The target was the alkaline shock family protein YloU from Mesobacillus foraminis.

Target sequence: MKEQGIQFGEKELFTAIRAIVIANSKDSEWFILSEGHAGEKIASIARSSFKGDGITVTFCSHEICIKLRIKARPGLTDLISKAKIFQEIIYQDIYHLTGVKTGRIDVTITGVDFR

Starting minibinder: QEEEEEEPEFEITITLYNGEYFVTAKPFKYTERGYARAKGLAEVLRADGYDAEIDRENNRLWLDVREA

Folding the sequences together gives this model.
């Protein structure tokens, strides 16, 4: 443990949350993370935010807020209901693994992925 | 990779906050293509059990989405 600095911080929490979101996205039978253009892959080190790989994690009003951009796999129906399940799983995993109750979680479906 | 990913067919956002869900759609341009896209998304939402209605406001096409 480092004695001279704070070992905990928003960056470590953001990293954990991002990893949890990525793991859930890779395990999803319904959705795939929608990569942004090159600009969105560049991590933003704004005071209370991280943005990359279709994932945005921000800290605003003392809450961790998460935004995801996803595409549906081919042939998927009941998109909204399945997105709600996806969001609930992410919320619960973050809470169980970090102890943090997130604020707003936004999932944006941008289309269907044929790859 | 035949350019099918250059423009999203639609953008619909589901927000989870305080145990409640909200559904919104990015408005479309007030053009023939925008109207066709808004109609297509409305049909998808109706298939999912939502009421979707297209409203014109401020030179844009908005989808008013409600759970049925």
């Amino acid at each position: 443990m480092k004695e001279q600095g704070i070992q905990f911080g928003e960056k470590e929490l953001f990293t954990a949350i991002r990893a949890i979101v990525i793991a859930n996205s890779k395990d999803s039978e319904w959705f795939i993370l929608s990569e942004g253009h090159a600009g969105e892959k560049i991590a933003s080190i704004a005071r209370s935010s991280f943005k990359g790989d279709g994932i945005t994690v921000t800290f605003c009003s003392h809450e961790i807020c998460i935004k995801l951009r996803i595409k549906a796999r081919p042939g998927l129906t009941d998109l909204i209901s399945k997105a709600k399940i996806f969001q609930e799983i992410i919320y619960q995993d973050i809470y169980h693994l970090t102890g943090v109750k997130t604020g707003r979680i936004d999932v944006t479906i941008t289309g269907v992925d044929f790859r | 990779q035949e350019e099918e990913e250059e423009e999203p067919e639609f953008e619909i956002t589901i927000t989870l906050y305080n145990g409640e869900y909200f559904v919104t759609a990015k408005p479309f341009k007030y053009t023939e293509r925008g109207y066709a896209r808004a109609k297509g998304l409305a049909e998808v939402l109706r298939a999912d059990g939502y009421d979707a209605e297209i409203d014109r406001e401020n030179n844009r096409l908005w989808l008013d989405v409600r759970e049925a």

All structures and binding outcomes here were predicted by computation, and none was measured.

## Mutant 1: T13V, Y21N, V44I, D48P

In the starting binder, Thr13 hydrogen-bonded to target Thr108, and Tyr21 to the backbone of target Lys84. On the binder's helix, Val44 grazed target Leu79, and Asp48 hydrogen-bonded to the backbone of target Asp78, Leu79 and Ile80.

Put simply, these edits made predicted binding far weaker, leaving no reliable complex. Proline cannot replace those helix-to-target hydrogen bonds and may have distorted the helix, although its effect was not isolated.

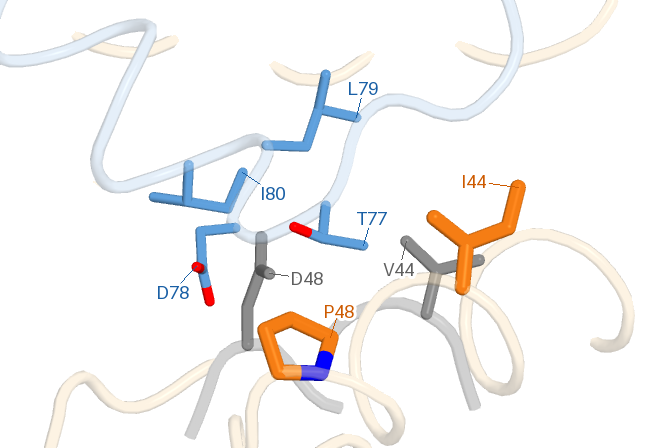
D48P and V44I near target Asp78, Leu79 and Ile80, with old side chains gray, new ones orange and target residues blue. Each close-up shows one of several predicted models, with close polar atoms joined by dashes; the text follows the consensus of the predictions, so the two can differ.

## Mutant 2: Y21F

This edit removed the hydroxyl from Tyr21, which lay on the binder's second strand against target Lys84. It was expected to leave binding about as it was.

Phe21 lost the hydrogen bond but touched target Lys84, Gln87 and Glu88, so broader packing may have compensated.

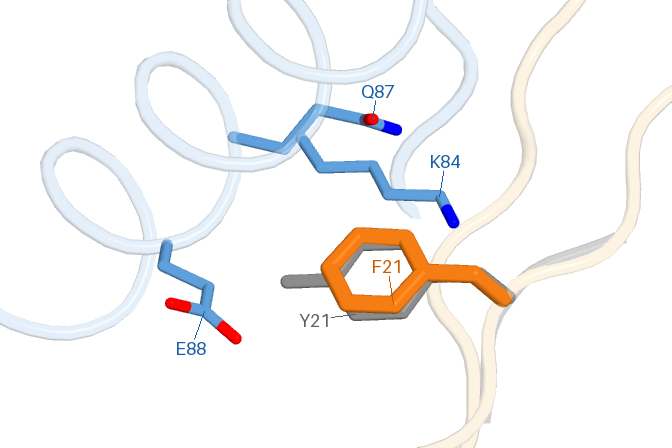
Y21F beside target Lys84, Gln87 and Glu88.

## Mutant 3: I12T

Ile12, on the binder's first strand, paired backbone to backbone with target Ile109. When I12T was introduced into the parent sequence, predicted binding weakened.

Thr12 kept the pairing and rested against Ile109, but binder Val23 lost contact with target Ile80. A smaller, polar residue probably suited this hydrophobic neighborhood less well.

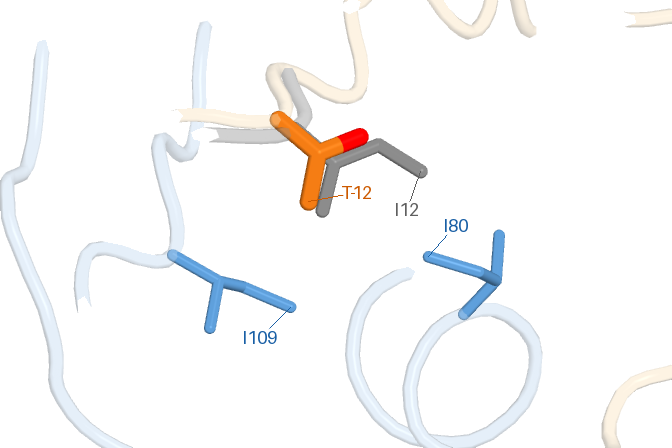
I12T near target Ile80 and Ile109.

## Mutant 4: I14L

Binder Ile14 paired with the backbone of target Val107 and nestled among Ala83, Gln87 and Ile109. With I14L made, the binder was predicted to bind worse.

Leu14 kept the backbone bonds but exchanged target Ile109 for Lys84. Isoleucine's branching, which also favors strands, apparently fitted better.

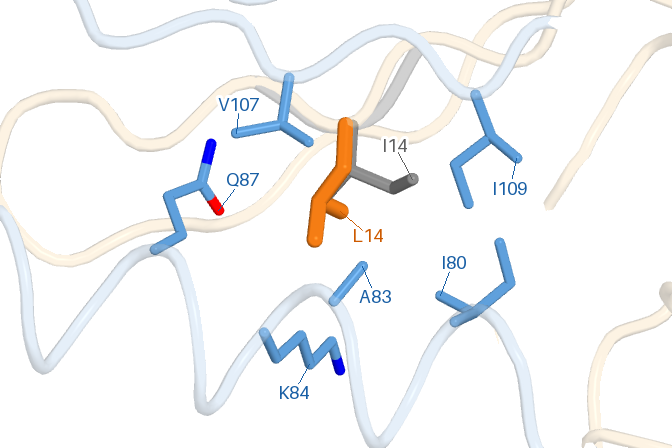
I14L among target Ala83, Lys84, Gln87 and Ile109.

## Mutant 5: Y17E

Binder Tyr17 hydrogen-bonded to target Glu63 and lay against Gly103 and Arg104. Under Y17E, computed affinity hardly moved, and the parent sequence was retained.

Glu17 touched only target Arg104. Either the ring's contacts mattered little, or attraction to the arginine offset their loss.

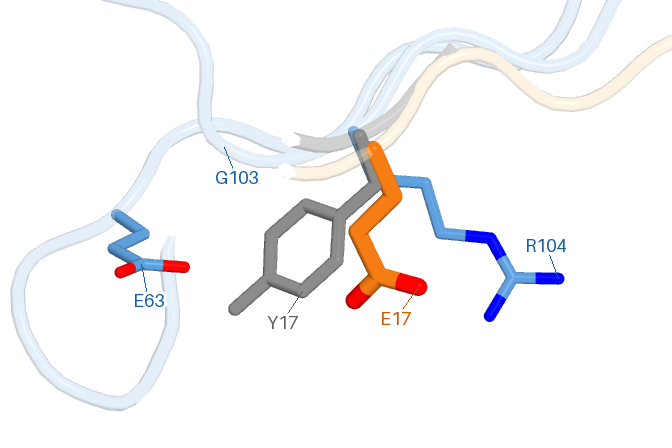
Y17E near target Glu63, Gly103 and Arg104.

## Mutant 6: P8F, T15K, Y17R, L45R

Binder Pro8 touched target Thr110, Thr15 hydrogen-bonded to target Asp106, Tyr17 leaned on target Arg104, and Leu45 met target Ile80. In short, the modelled mutant stuck far less tightly.

No dependable arrangement emerged. Positive charges near the target's Arg104 and hydrophobic Ile80 were plausible causes.

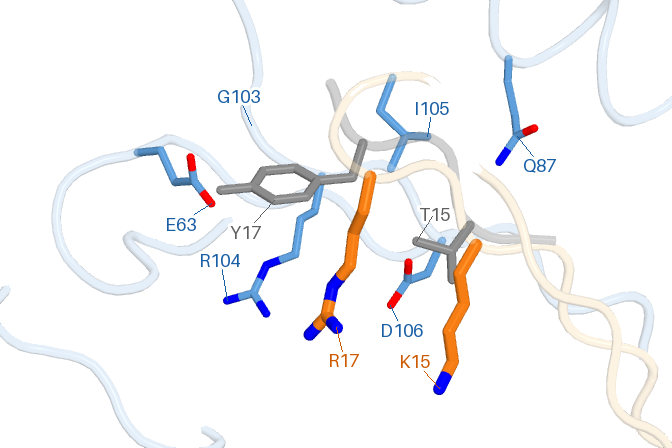
T15K and Y17R near target Glu63, Arg104 and Asp106.

## Mutant 7: V44L

Val44, on the binder's helix, scarcely reached target Leu79. V44L was expected to improve binding and was carried forward.

Leu44 settled against Leu79, suggesting that the longer side chain closed a hydrophobic gap.

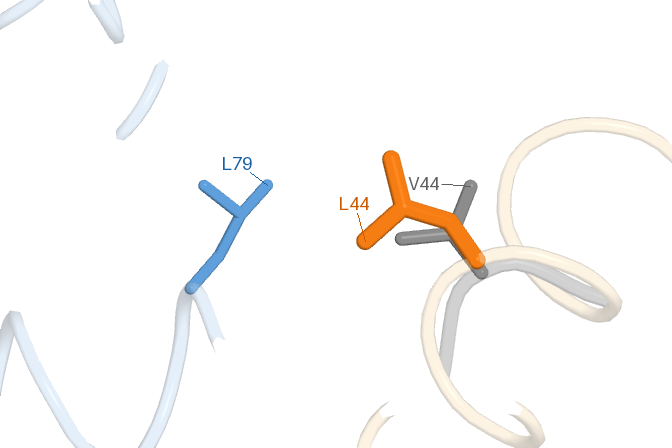
V44L beside target Leu79.

## Mutant 8: L45V

The neighboring binder residue, Leu45, rested on target Ile80. When L45V entered the parent sequence, predicted binding improved, and the edit was kept.

Val45 still touched Ile80, while binder Asp48 gained hydrogen bonds to the backbone and side chain of target Ser81. The smaller residue may have let the helix seat more closely.

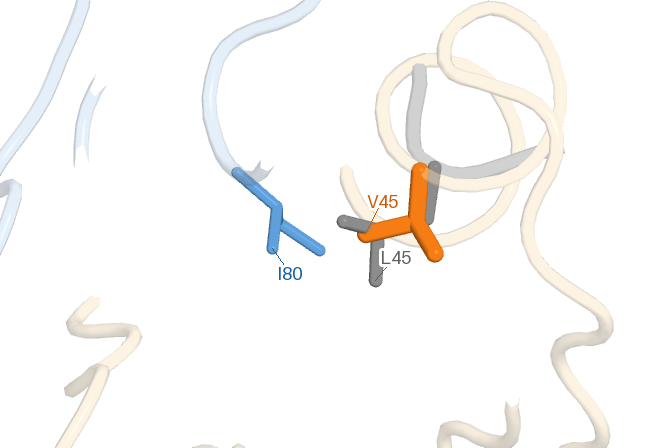
L45V beside target Ile80.

## Mutant 9: E6N, I12L, L16R, D55R

Binder Ile12 now touched target Ile80 and Ile109, and Leu16 touched target Gln87. Binder Glu6 and Asp55 had no lasting target contacts. With all four edits made, the binder was predicted to bind better and became the parent sequence.

Arg16 added a salt bridge to target Glu88 and contact with Tyr91. Binder Leu12 kept its backbone pairing and Ile80 contact, while Asn6 and Arg55 stayed unengaged. The salt bridge was a likely contributor, though no edit was tested alone.

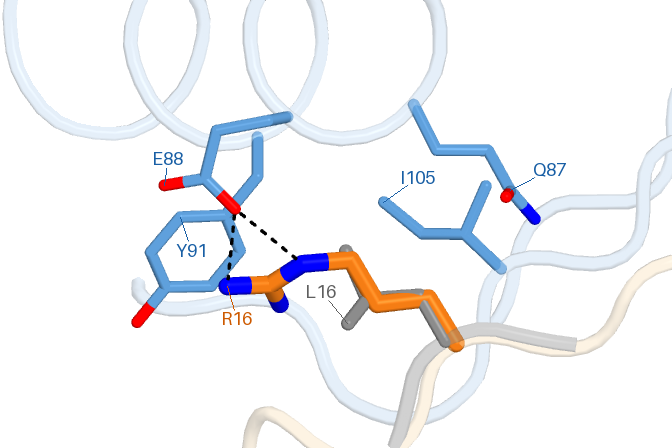
L16R near target Gln87, Glu88 and Tyr91.

## Mutant 10: T13I, Y17M, Y21H, Y50E

Binder Thr13, Tyr17 and Tyr50 hydrogen-bonded to target Thr108, Glu63 and Lys84, respectively, and binder Tyr21 also touched Lys84. Under these edits, computed affinity moved downward.

His21 kept its contact, but those hydrogen bonds vanished, and Met17 and Glu50 only brushed the target. The combined losses probably accounted for the decline.

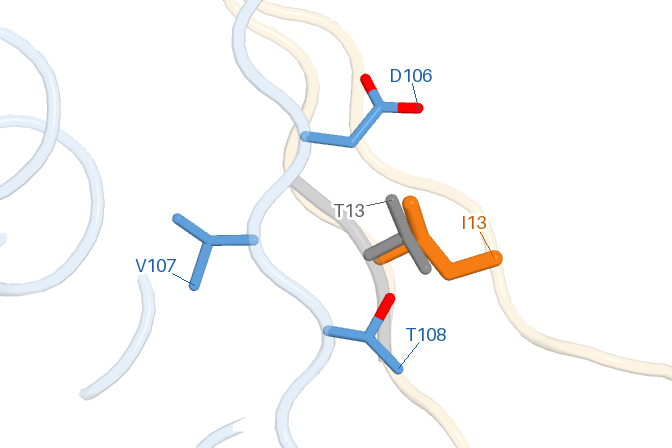
T13I near target Asp106, Val107 and Thr108.

## Mutant 11: F10L, I14Y, R16K, D48R

Binder Phe10 and Ile14 touched target Ile109, Arg16 bridged to target Glu88, and Asp48 bonded to the target backbone from Leu79 to Ser81. Put simply, the edits made the predicted grip far looser.

The binder could not be placed with confidence. Tyrosine may have crowded position 14, and arginine was ill suited to replace an aspartate accepting hydrogen bonds at the start of a target helix.

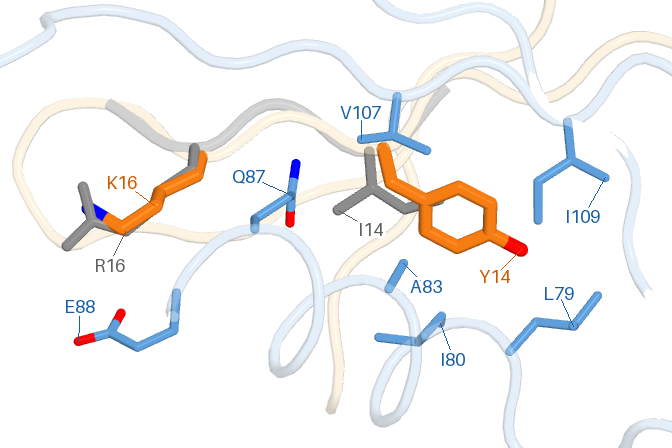
I14Y and R16K near target Ala83, Gln87, Glu88 and Ile109.

## Mutant 12: E11R, L12N, R16K, Y17L

Binder Glu11 and Arg16 formed salt bridges with target Arg69 and Glu88, while binder Leu12 and Tyr17 touched target Ile80 and Glu63. The edits were expected to weaken binding greatly.

No trustworthy complex remained to inspect. Arg11 may have repelled target Arg69, and Asn12 again put a polar group in hydrophobic surroundings.

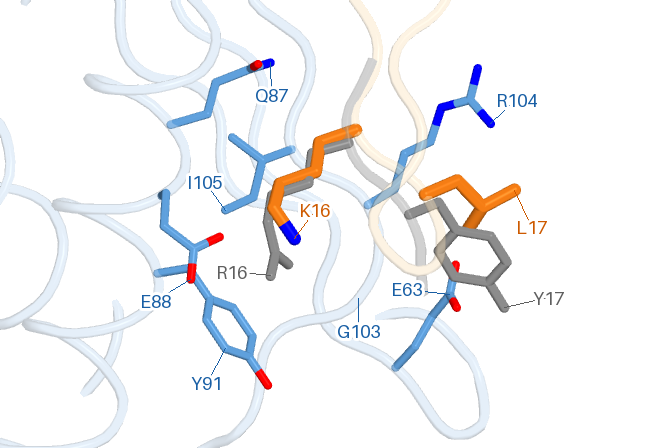
R16K and Y17L near target Glu63, Glu88, Tyr91 and Arg104.

## Mutant 13: Y17R, Y21I, D48N, Y50M

Binder Tyr17 contacted target Glu63 and Arg104, Tyr21 and Tyr50 met target Lys84, and Asp48 capped the target helix. When these edits were introduced, modelled binding weakened sharply.

Arg17 sat near the like charge of target Arg104, and Asn48 shifted its bonds to the backbone of target Leu76, Asp78 and Leu79. Ile21 still touched Lys84, but Met50 made no hydrogen bond to it. Binder Leu12 and Val45 lost target Ile80, suggesting a loosened hydrophobic center.

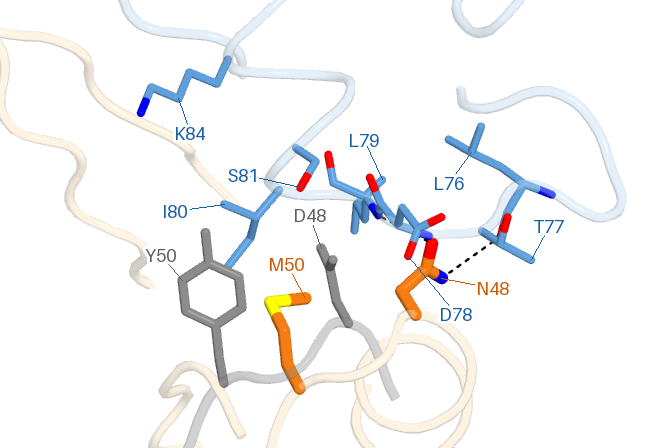
D48N and Y50M near target Leu76 through Ser81 and Lys84.

## Mutant 14: R16K

Binder Arg16 lay along target Gln87 and Tyr91 and bridged to Glu88. With R16K alone, the binder was predicted to bind about equally well, and arginine stayed.

Lys16 preserved these contacts, so either long, positive side chain apparently served. This made R16K an unlikely main cause of the declines in mutants 11 and 12.

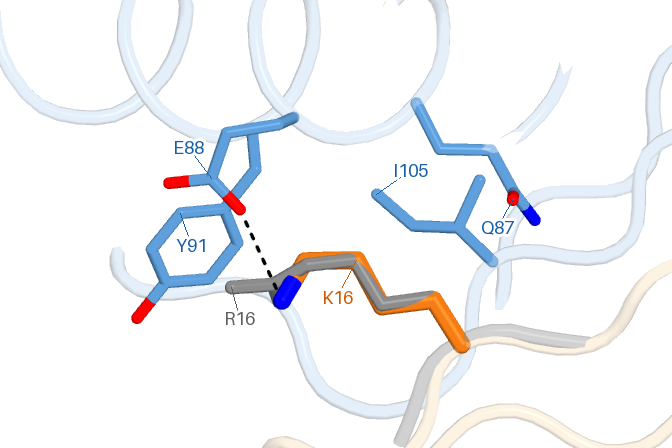
R16K near target Gln87, Glu88 and Tyr91.

## Mutant 15: W62Y

Trp62, on the binder's fourth strand, made no persistent contact with the target. Under W62Y, computed affinity stayed essentially level, and the edit was not kept.

Tyr62 was likewise outside the interface, which probably explained the result.

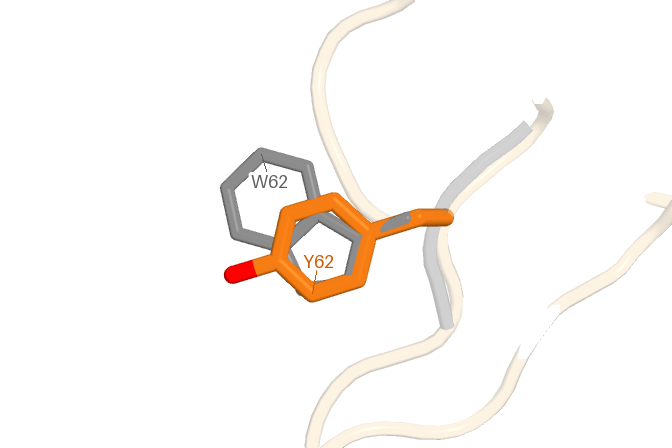
W62Y, with no target residue near enough to draw.

## Mutant 16: E11N, T13G, R16N, V45I

Binder Glu11 and Arg16 supplied salt bridges, Thr13 bonded to target Thr108, and Val45 touched target Ile80. In short, the mutant was predicted to stick far less tightly.

Ile45 still met Ile80, but Asn11, Gly13 and Asn16 merely skimmed the target. Losing both salt bridges and the backbone pairing with target Ile105, while adding a flexible glycine, probably undermined the strand.

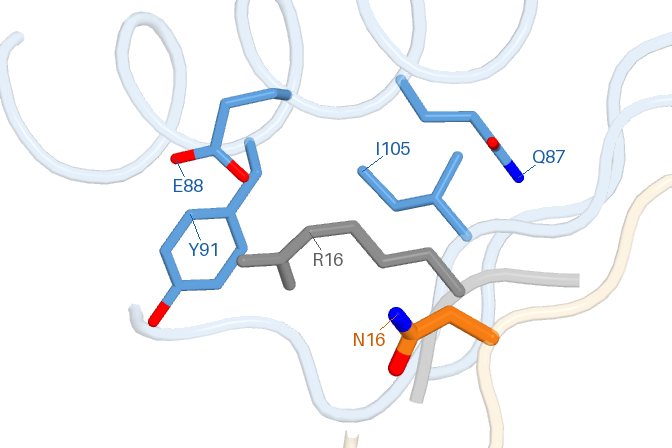
R16N near target Gln87, Glu88, Tyr91 and Ile105.

## The resulting design

Mutant 9 was the best overall, carrying E6N, I12L, L16R, V44L, L45V and D55R. Its interface was modelled with confidence, and its predicted binding was far better than the starting design's.

Final sequence: QEEEENEPEFELTITRYNGEYFVTAKPFKYTERGYARAKGLAELVRADGYDAEIRRENNRLWLDVREA

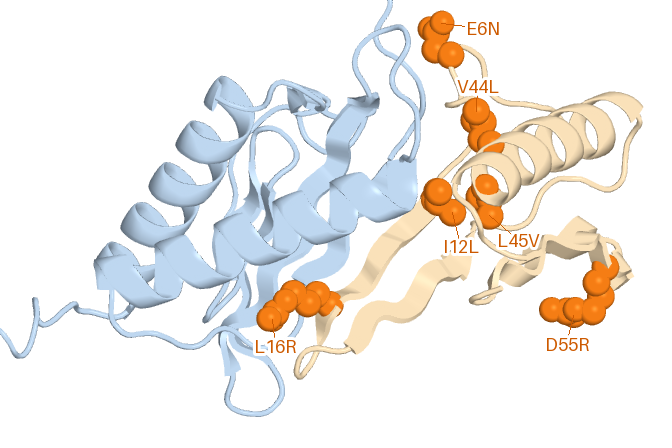
The final complex, with the target pale blue, the binder pale orange and changed side chains as orange spheres.

The predictions favored a binder strand paired with target Ile105, Val107 and Ile109. On that strand, they favored a hydrophobic residue at 12, isoleucine over leucine at 14, and arginine or lysine at 16, facing target Glu88. The binder's Glu11, Thr13, Thr15 and Tyr50 supplied polar contacts, although they were changed only in groups. Position 21 accepted tyrosine or phenylalanine, and 17 accepted tyrosine or glutamate.

On the binder's helix, the predictions favored leucine at 44 against target Leu79 and compact valine at 45 against target Ile80, with Asp48 capping the target helix. They disfavored a polar residue at 12. On the weaker evidence of combined edits, they also argued against replacing Asp48, putting glycine in the pairing strand, or placing positive charge near target Arg69, Arg104 or Ile80.